Substitutions in a minibinder against a Saccharopolyspora DUF6247 family protein

The target was a DUF6247 family protein from Saccharopolyspora, or possibly one domain of it.

Target sequence: MSRNDIPAELYARMQVAVDRTGPAIHRTLSELDPENCSEFEREFHQAMAESDDDFDLHRVQKVIDRWWPIACIAANPAPYVNEVHERIKNGDYSDIVEEWRPQPDGTDHVYRRNTGGDMVFSHVRHPEGQ

Starting binder sequence: MKIRRVVVGGGGSPESILLNVLATLLVYEYLYPEKREEIRKILNEAVEVIREYFNFDPEVLEAEAETIMDEVEEAIEEDD

A model of the two together, with the target as the first chain:
């Protein structure tokens, strides 16, 4: 099959496996993304406390599922992804190069960022033709 | 003002498509913190696609990326 065609960069980036478990997620985040680790800990502890009241562990599984992709991204860093994320967190919207702004008539007004950094109207998009 | 879709700048190579999806989902989570749960489910799916994808046909990757972006657009449009 086509596994041989996977670009080495993409394959290597997701090579570090993170088990979908609390300890693996916690270890990963504590070492690589401490801010998110604090949020994970808070949510995990809250879910455990609530599960102790009603004997239902689904809340804990939801916290694990919510944070597992974040741990995977932290363990498999991609500079592009990290830089875009840091810029948006700091109020730098320059990575957003196109916006679709829905209109009352059901069309989208499409705006694109020009070389000067301004979002300018480009065209009207008709979602279902037209 | 509601924004149906944003496009984050990226390259045209197969790995750039998937990286752009991840970056875009993180941008959406920042822009729509009230939709975090829905966006995290889509991010879970995107990471699974990246881990399991064996065929880097650009047309297939672009279709997968478009599907993921349509899902996040739909999740943002739902109002509660």
């Amino acid at each position: 099959m086509s596994r041989n065609d996977i670009p080495a960069e993409l394959y290597a980036r997701m090579q570090v496996a993170v088990d979908r478990t609390g300890p693996a997620i916690h270890r990963t985040l504590s070492e690589l993304d401490p801010e998110n680790c604090s949020e994970f800990e808070r949510e995990f502890h809250q879910a455990m406390a609530e599960s102790d009241d009603d004997f239902d562990l689904h809340r804990v599984q939801k916290v694990i599922d919510r944070w597992w992709p974040i741990a995977c991204i932290a363990a498999n860093p991609a500079p592009y992804v990290n830089e875009v994320h840091e810029r948006i967190k700091n109020g730098d919207y320059s990575d957003i190069v196109e916006e679709w702004r829905p209109q009352p008539d059901g069309t989208d007004h499409v705006y694109r960022r020009n070389t000067g950094g301004d979002m300018v109207f480009s065209h009207v998009r008709h979602p279902e033709g037209q | 003002m509601k924004i149906r879709r944003v496009v984050v700048g990226g390259g045209g190579s197969p790995e750039s498509i998937l990286l752009n999806v991840l970056a875009t989902l993180l941008v959406y989570e920042y822009l729509y913190p009230e939709k975090r749960e829905e966006i995290r489910k889509i991010l879970n799916e995107a990471v699974e696609v990246i881990r399991e994808y064996f065929n880097f046909d650009p047309e297939v990757l672009e279709a997968e990326a478009e599907t993921i972006m349509d899902e996040v657009e739909e999740a943002i449009e739902e109002d509660d």

All structures and outcomes here were computed, and none was tested by experiment.

With E37D/L43V/E52L/Y53Q in place, predicted binding fell sharply from that of the starting design. The shorter D37 lost the salt bridge to target R66, V43 no longer reached target P69 and I73, and the binder settled differently. Positions 52 and 53 had no stable contact before or after, so the shortened side chains on the second helix were the likelier cause.

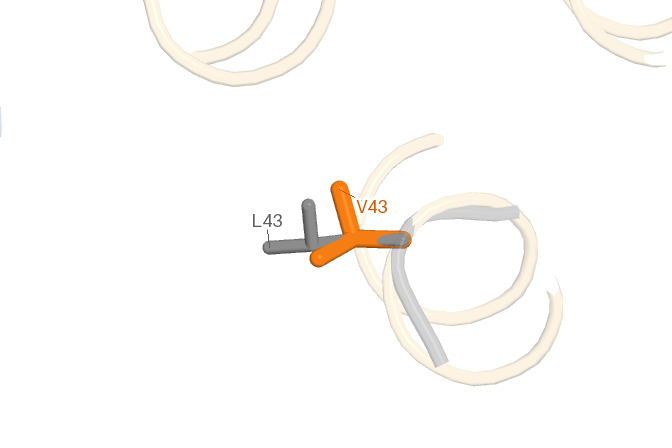
L43V, with the old binder overlaid on the new pose, the old side chain gray and the new one orange; target residues, blue in these close-ups, are too distant to appear. These views use one predicted model apiece and draw its polar contacts as dashes; the text goes by what most predictions agree on, which may be fewer bonds.

The R4P/R5I/V47I mutant was predicted to bind much less tightly than the running best, still the starting design. Binder R4 and R5 had made backbone hydrogen bonds to target W100, and R4 a salt bridge to target D108. These were lost and the strand slipped in register, plausibly because proline has no amide hydrogen to donate. I47 added target M14 and I73 to its contacts, without rescuing the mutant.

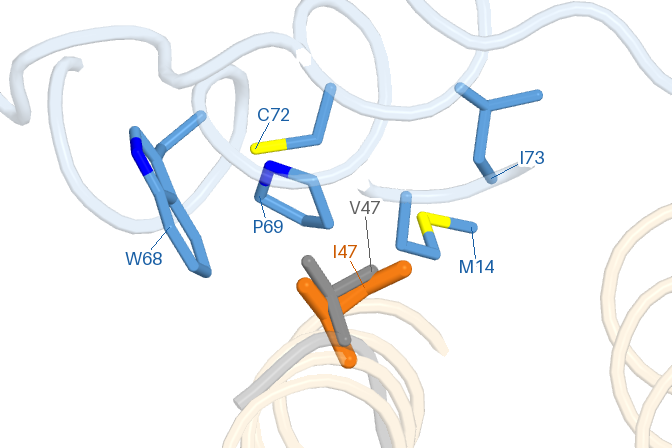
V47I with target M14, W68, P69, C72 and I73.

For N20T/L22I/R40Y/F54E, predicted binding stayed put, and the running best was retained. T20 gave up the hydrogen bond to target Y80. Y40 still lay against target R66 and I70 but lost W67 and the hydrogen bond to the R66 backbone. I22 reached target I73 as well as V81, while position 54 stayed out of contact. Either those hydrogen bonds mattered little or new packing offset them.

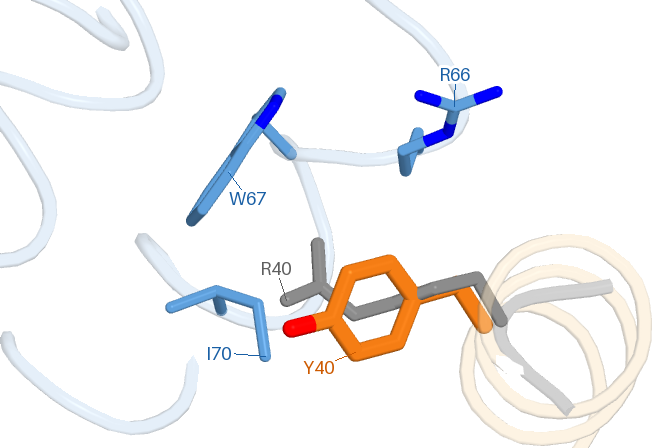
R40Y with target R66, W67 and I70.

Against the running best, R5Y/V27I/L31I/F56Y came out far weaker in the prediction. Y5 kept its contacts with target W100, and I27 with target I88 and I96. But I31 lost a marginal touch on target Y93 and I96, Y56 left target I6 and L10, and the binder moved, breaking the hydrogen bond from its N20 to target Y80. No single substitution stood out as the cause.

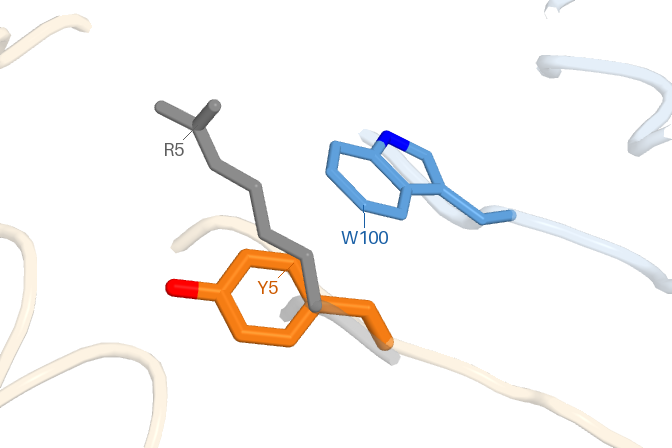
R5Y with target W100.

With L19F/L43I/N55Q, modelled binding fell. Binder L19 had rested on target R13 and V81, whereas the ring only grazed Y80 and V81. I43 likewise kept just a tenuous hold on target P69 and I73, and position 55 made no stable contact either way. Leucine's shape, beyond its hydrophobicity, seemed to suit both 19 and 43.

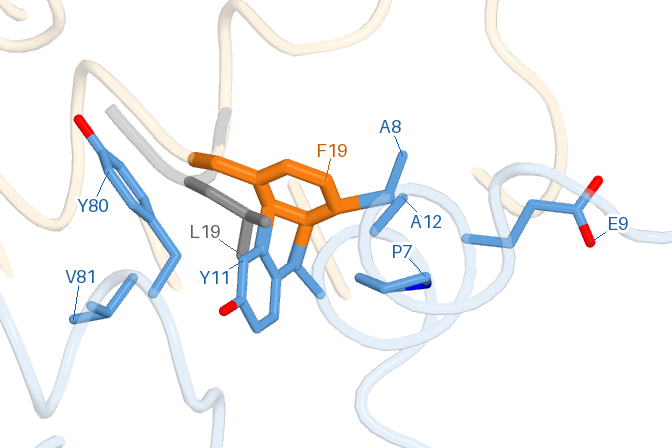
L19F with nearby target residues, including A12, Y80 and V81.

The R4L/G9K/L22I/L26Y mutant bound far less tightly in the model. L4 traded the contacts with target W100, P102 and D108 for packing on E99, and K9 lost the backbone hydrogen bonds to target Y80 and D95. Both ends of the binder's strand had thus come loose, which probably outweighed Y26 spreading from target H85 onto I73 and V81. I22 only brushed the latter pair.

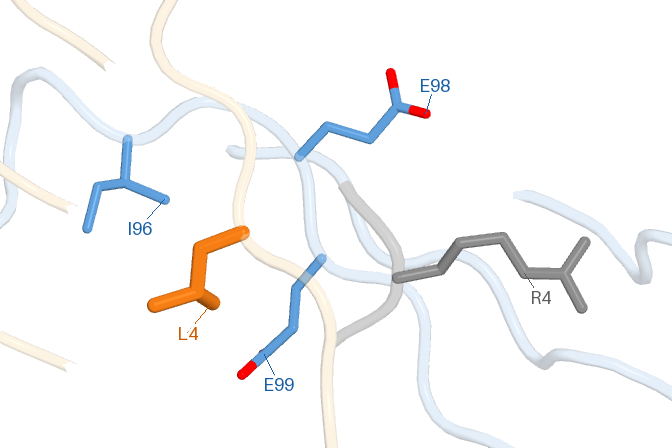
R4L with target I96, E98 and E99, the old binder overlaid on the new pose.

For G9R/E15D/E52D/F56Y, predicted binding went up, and this mutant became the running best. R9 kept glycine's backbone hydrogen bonds to target Y80 and D95, added one to the target S94 backbone, and lay along D95 and V97. D15 loosened from target P7, D52 remained out of contact, and Y56 exchanged target I6 and L10 for a faint touch on R13. Arginine's added contacts were the most plausible source of the gain, though it was not tested alone.

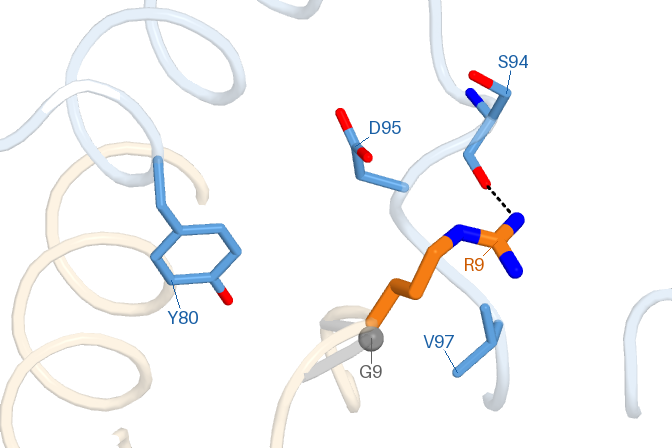
G9R with target Y80, S94, D95 and V97.

Compared with that running best, M1E/V7I/Y53I was predicted to be stronger, and it was carried forward in turn. I7 made the same backbone hydrogen bonds and packing with target V97 and E98 as valine, both being β-branched residues suited to a strand. Positions 1 and 53 had no stable contact before or after. Binder I50 picked up target R13, but the contacts did not really explain the gain.

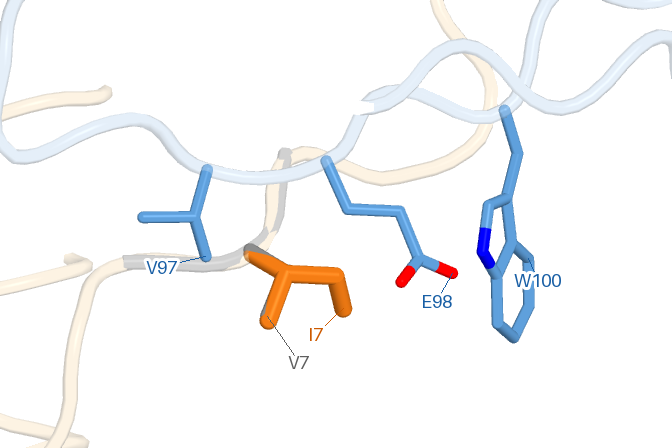
V7I with target V97, E98 and W100.

With R4K/L26F/R51F in place, predicted binding dropped steeply. K4 preserved arginine's contacts, including the salt bridge to target D108. F26 added target I73 and V81 to H85, and F51 added target C72 to M14 and W68, while binder I50 lost target R13. The contacts gave no clear reason for so large a fall; wider packing did not ensure a better prediction.

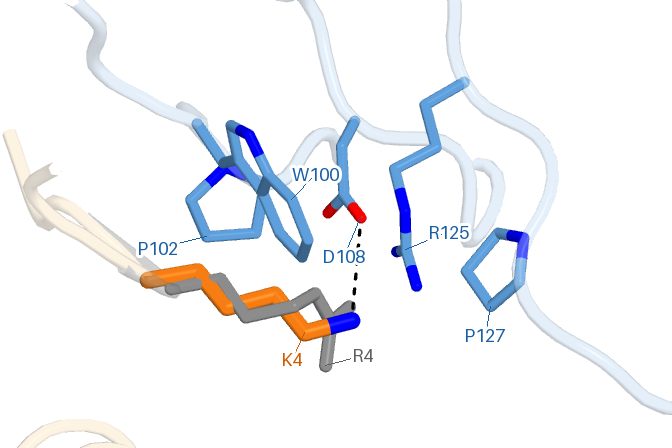
R4K with target W100, P102, D108, R125 and P127.

The I7V/N20T/Y30H/R40F mutant was computed to bind less tightly than the running best. V7 kept the strand contacts, and T20 again lost the hydrogen bond to target Y80. H30 hydrogen-bonded to target Y93 and the I88 backbone but let go of K89. F40 lost target I70 and the hydrogen bond to the R66 backbone, and binder E37 switched its salt bridge from target R66 to K62. The cost may have been shared among these changes.

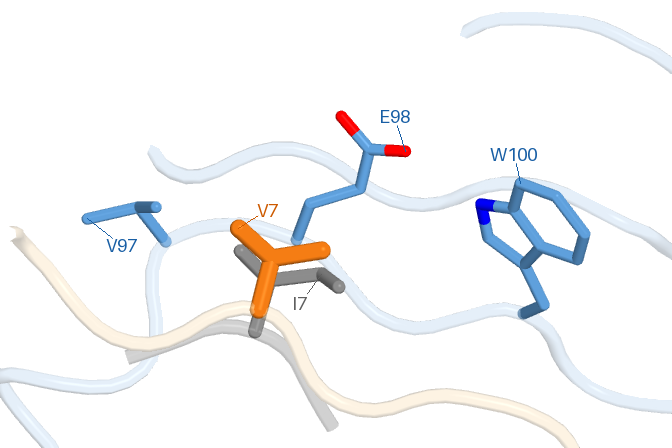
I7V with target V97, E98 and W100.

For L19D/N20T/L26F, predicted binding went down. In the running best, L19 sat against target A78, Y80 and V81; aspartate kept only V81 and formed a salt bridge with target R13. T20 also withdrew from target Y80, while F26 extended to target I70, I73 and V81. A charge pair was apparently a poor exchange for nonpolar packing around Y80.

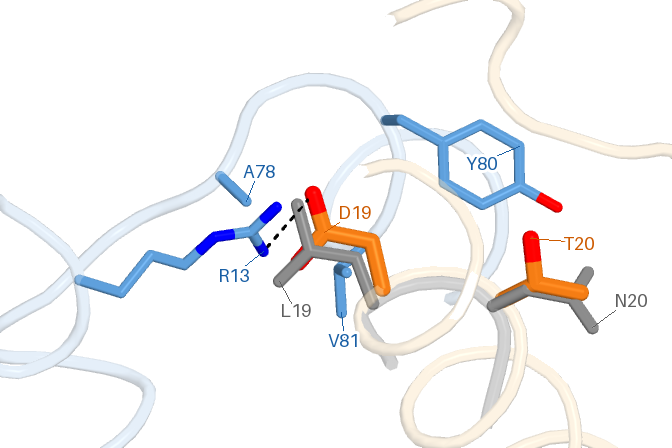
L19D/N20T with target R13, A78, Y80 and V81.

Relative to the running best, L43M/N44D/Y56G was far weaker in the model. Binder N44 had hydrogen-bonded to target R20 and the D65 backbone while resting on W68 and P69. Aspartate, which cannot donate a side-chain hydrogen bond to a carbonyl, paired with target R66 instead. M43 left target P69 and I73, G56 lost the tyrosine's packing on target E9 and R13, and the binder was displaced.

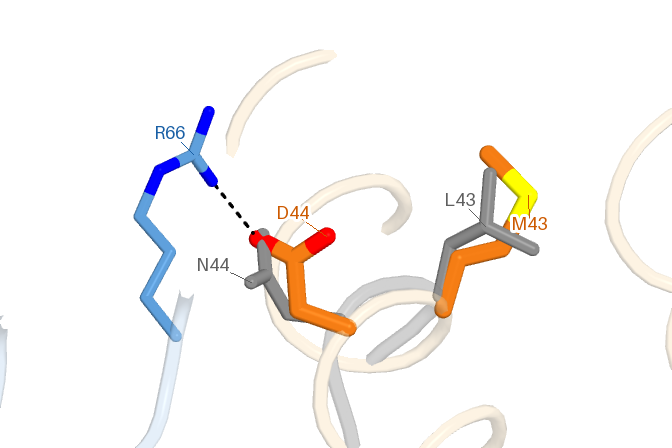
N44D/L43M with target R66, the old binder overlaid on the new pose.

With R5L/V8H/R9Y/Y30M, predicted binding fell. L5 lost the backbone bonding to target W100, and binder V6 and H8 took up pairing with target V97, E98 and D95, suggesting a changed strand register. Y9 lay on target V81 and V84, giving up arginine's hydrogen bonds and the salt bridge it made to target D95 in the running best. Binder R4 lost target D108, and M30 exchanged target Y93 for H85.

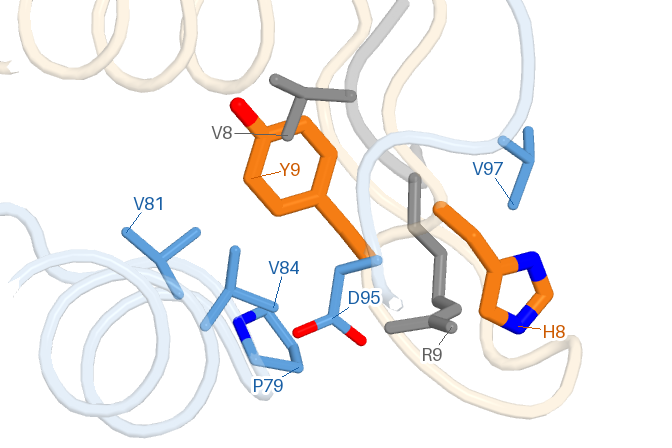
R9Y/V8H with target P79, V81, V84, D95 and V97, the old binder overlaid on the new pose.

The L22V/A23V/L26I/V47T mutant was predicted to bind much less tightly. V22 scarcely reached target V81, V23 moved from target Y80 toward I96, and I26 added target I88 as the binder repositioned. Polar T47 only skimmed target P69, where valine had nestled among M14, W68, P69 and C72. Losing that hydrophobic contact probably hurt, as might placing several β-branched residues in the first helix.

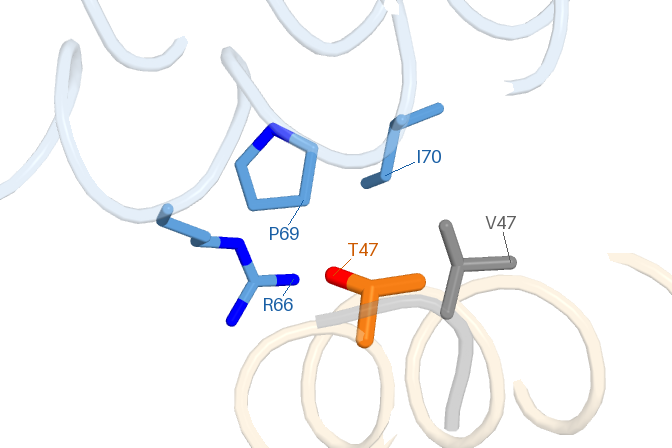
V47T with target R66, P69 and I70, the old binder overlaid on the new pose.

For R9A/N20I/L31M, computed binding went down a long way. A9 retained the backbone hydrogen bonds to target Y80 and D95 but lost arginine's other contacts with S94, D95 and V97. I20 touched target Y80 without hydrogen-bonding to it, and M31 slipped off target Y93. This was consistent with a useful arginine side chain at 9, without isolating it.

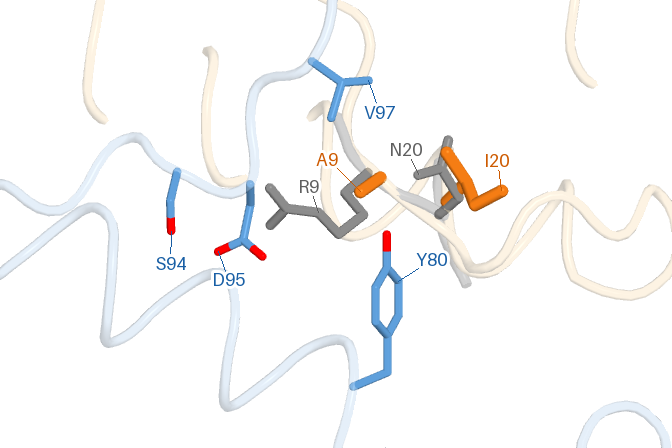
R9A/N20I with target Y80, S94, D95 and V97.

Set against the running best, V27P/L31A/R51N/E73Y was predicted to be far weaker, and its placement was too uncertain to read contacts from. Binder V27 had covered target I88 and I96, L31 target Y93, and R51 target M14 and W68; binder E73 had no stable contact. Proline likely disturbed the first helix, and the smaller residues at 31 and 51 offered less surface.

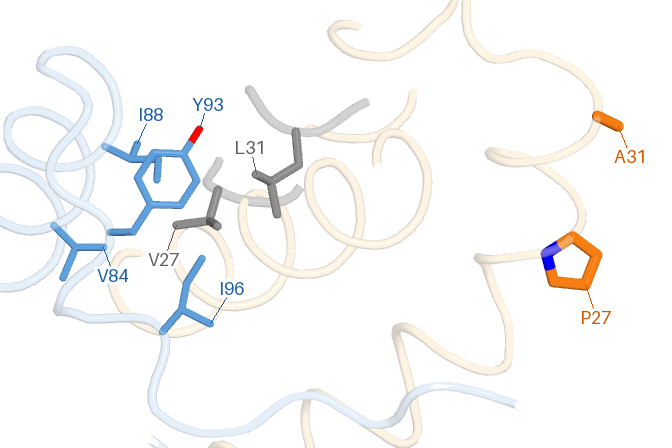
V27P/L31A overlaid on the earlier design's pose, with target V84, I88, Y93 and I96.

With L43I/E48W/Y56I in place, modelled binding fell heavily. W48 still lay on target W68 but could not keep glutamate's salt bridge to target R20. I43 came away from target P69 and I73, and I56 from target E9 and R13. The binder also shifted, so the damage extended to the hydrogen bond between its N20 and target Y80.

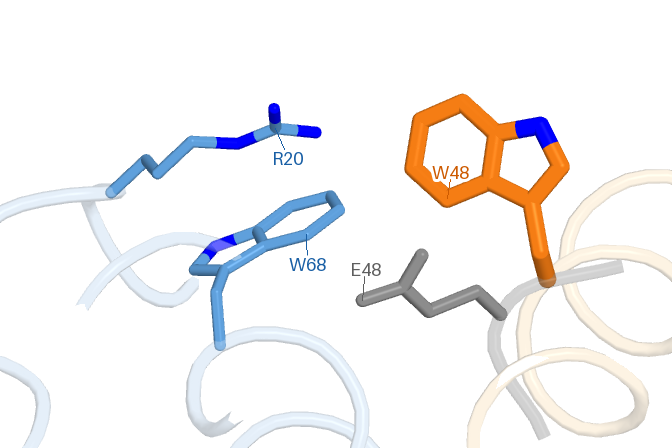
E48W with target R20 and W68, the old binder overlaid on the new pose.

The I7A/L22F/L26F/R51W mutant was predicted to bind far less tightly, with no reliable binding mode emerging. Alanine removed most of the side chain that had lain on target V97 and E98. The rings replaced residues facing target V81, H85, and M14 and W68, respectively. Crowding was a possible cause, but the model could not confirm it.

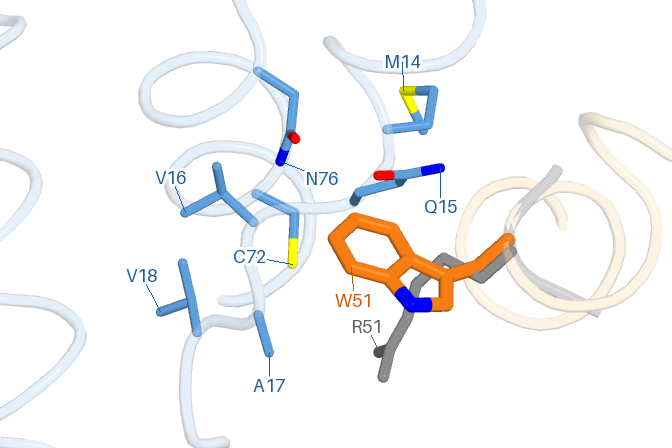
R51W with nearby target residues, including M14, A17, V18 and C72.

For L26K/L43F/Y56N, predicted binding went down sharply. K26 still met target H85, though it brought a charge onto a largely nonpolar helix face. F43 lost target P69 and I73, and N56 lost target E9 and R13. The binder sat differently, with its L19 off target A78 and V81 and its R36 no longer paired with target E43.

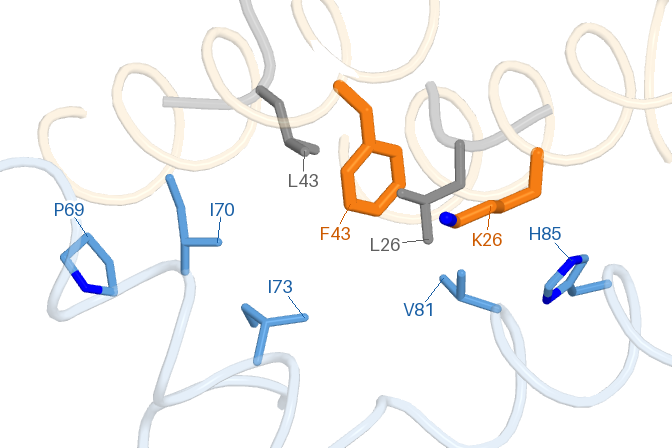
L26K/L43F with target P69, I70, I73, V81 and H85.

The best design overall combined G9R/E15D/E52D/F56Y with M1E/V7I/Y53I. It was predicted to bind far better than the start, with a confidently modelled interface.

Final binder sequence: EKIRRVIVRGGGSPDSILLNVLATLLVYEYLYPEKREEIRKILNEAVEVIRDIFNYDPEVLEAEAETIMDEVEEAIEEDD

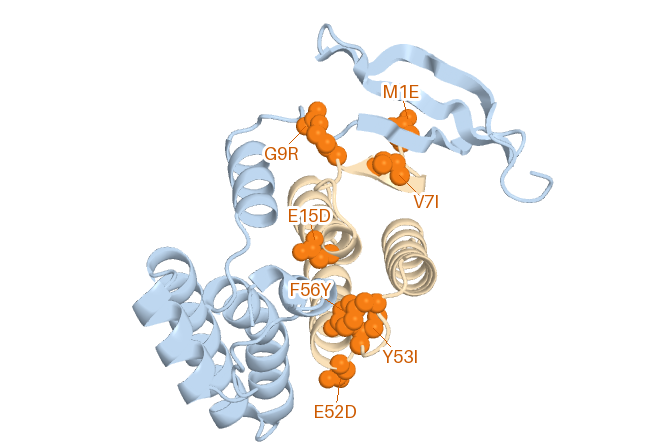
The whole final complex, with the target pale blue, the binder pale orange and side chains that differ from the start as orange spheres.

Taken together, the predictions favored a binder strand paired with target D95 to W100, with arginine at binder position 4 reaching target D108, a β-branched residue at 7, and arginine at 9 beside target S94 and D95. On the first helix they favored leucines at 19, 26 and 31, alanine at 23, valine at 27 and tyrosine at 30, covering the target from A78 to Y93. On the second they favored L43 and V47 against the hydrophobic patch around target P69, flanked by binder N44 and E48 bonding to target R20 and by binder E37 pairing with target R66. Binder positions 20, 22 and 40 tolerated change in one combination.

The predictions argued against proline in the strand or first helix, a slipped strand register, and polar residues at binder positions 19 or 47. Every mutant that replaced binder R4, L26 or L43 fared worse, even when an aromatic ring at 26 touched more of the target. Since substitutions always came in groups, these preferences remained inferences about combinations.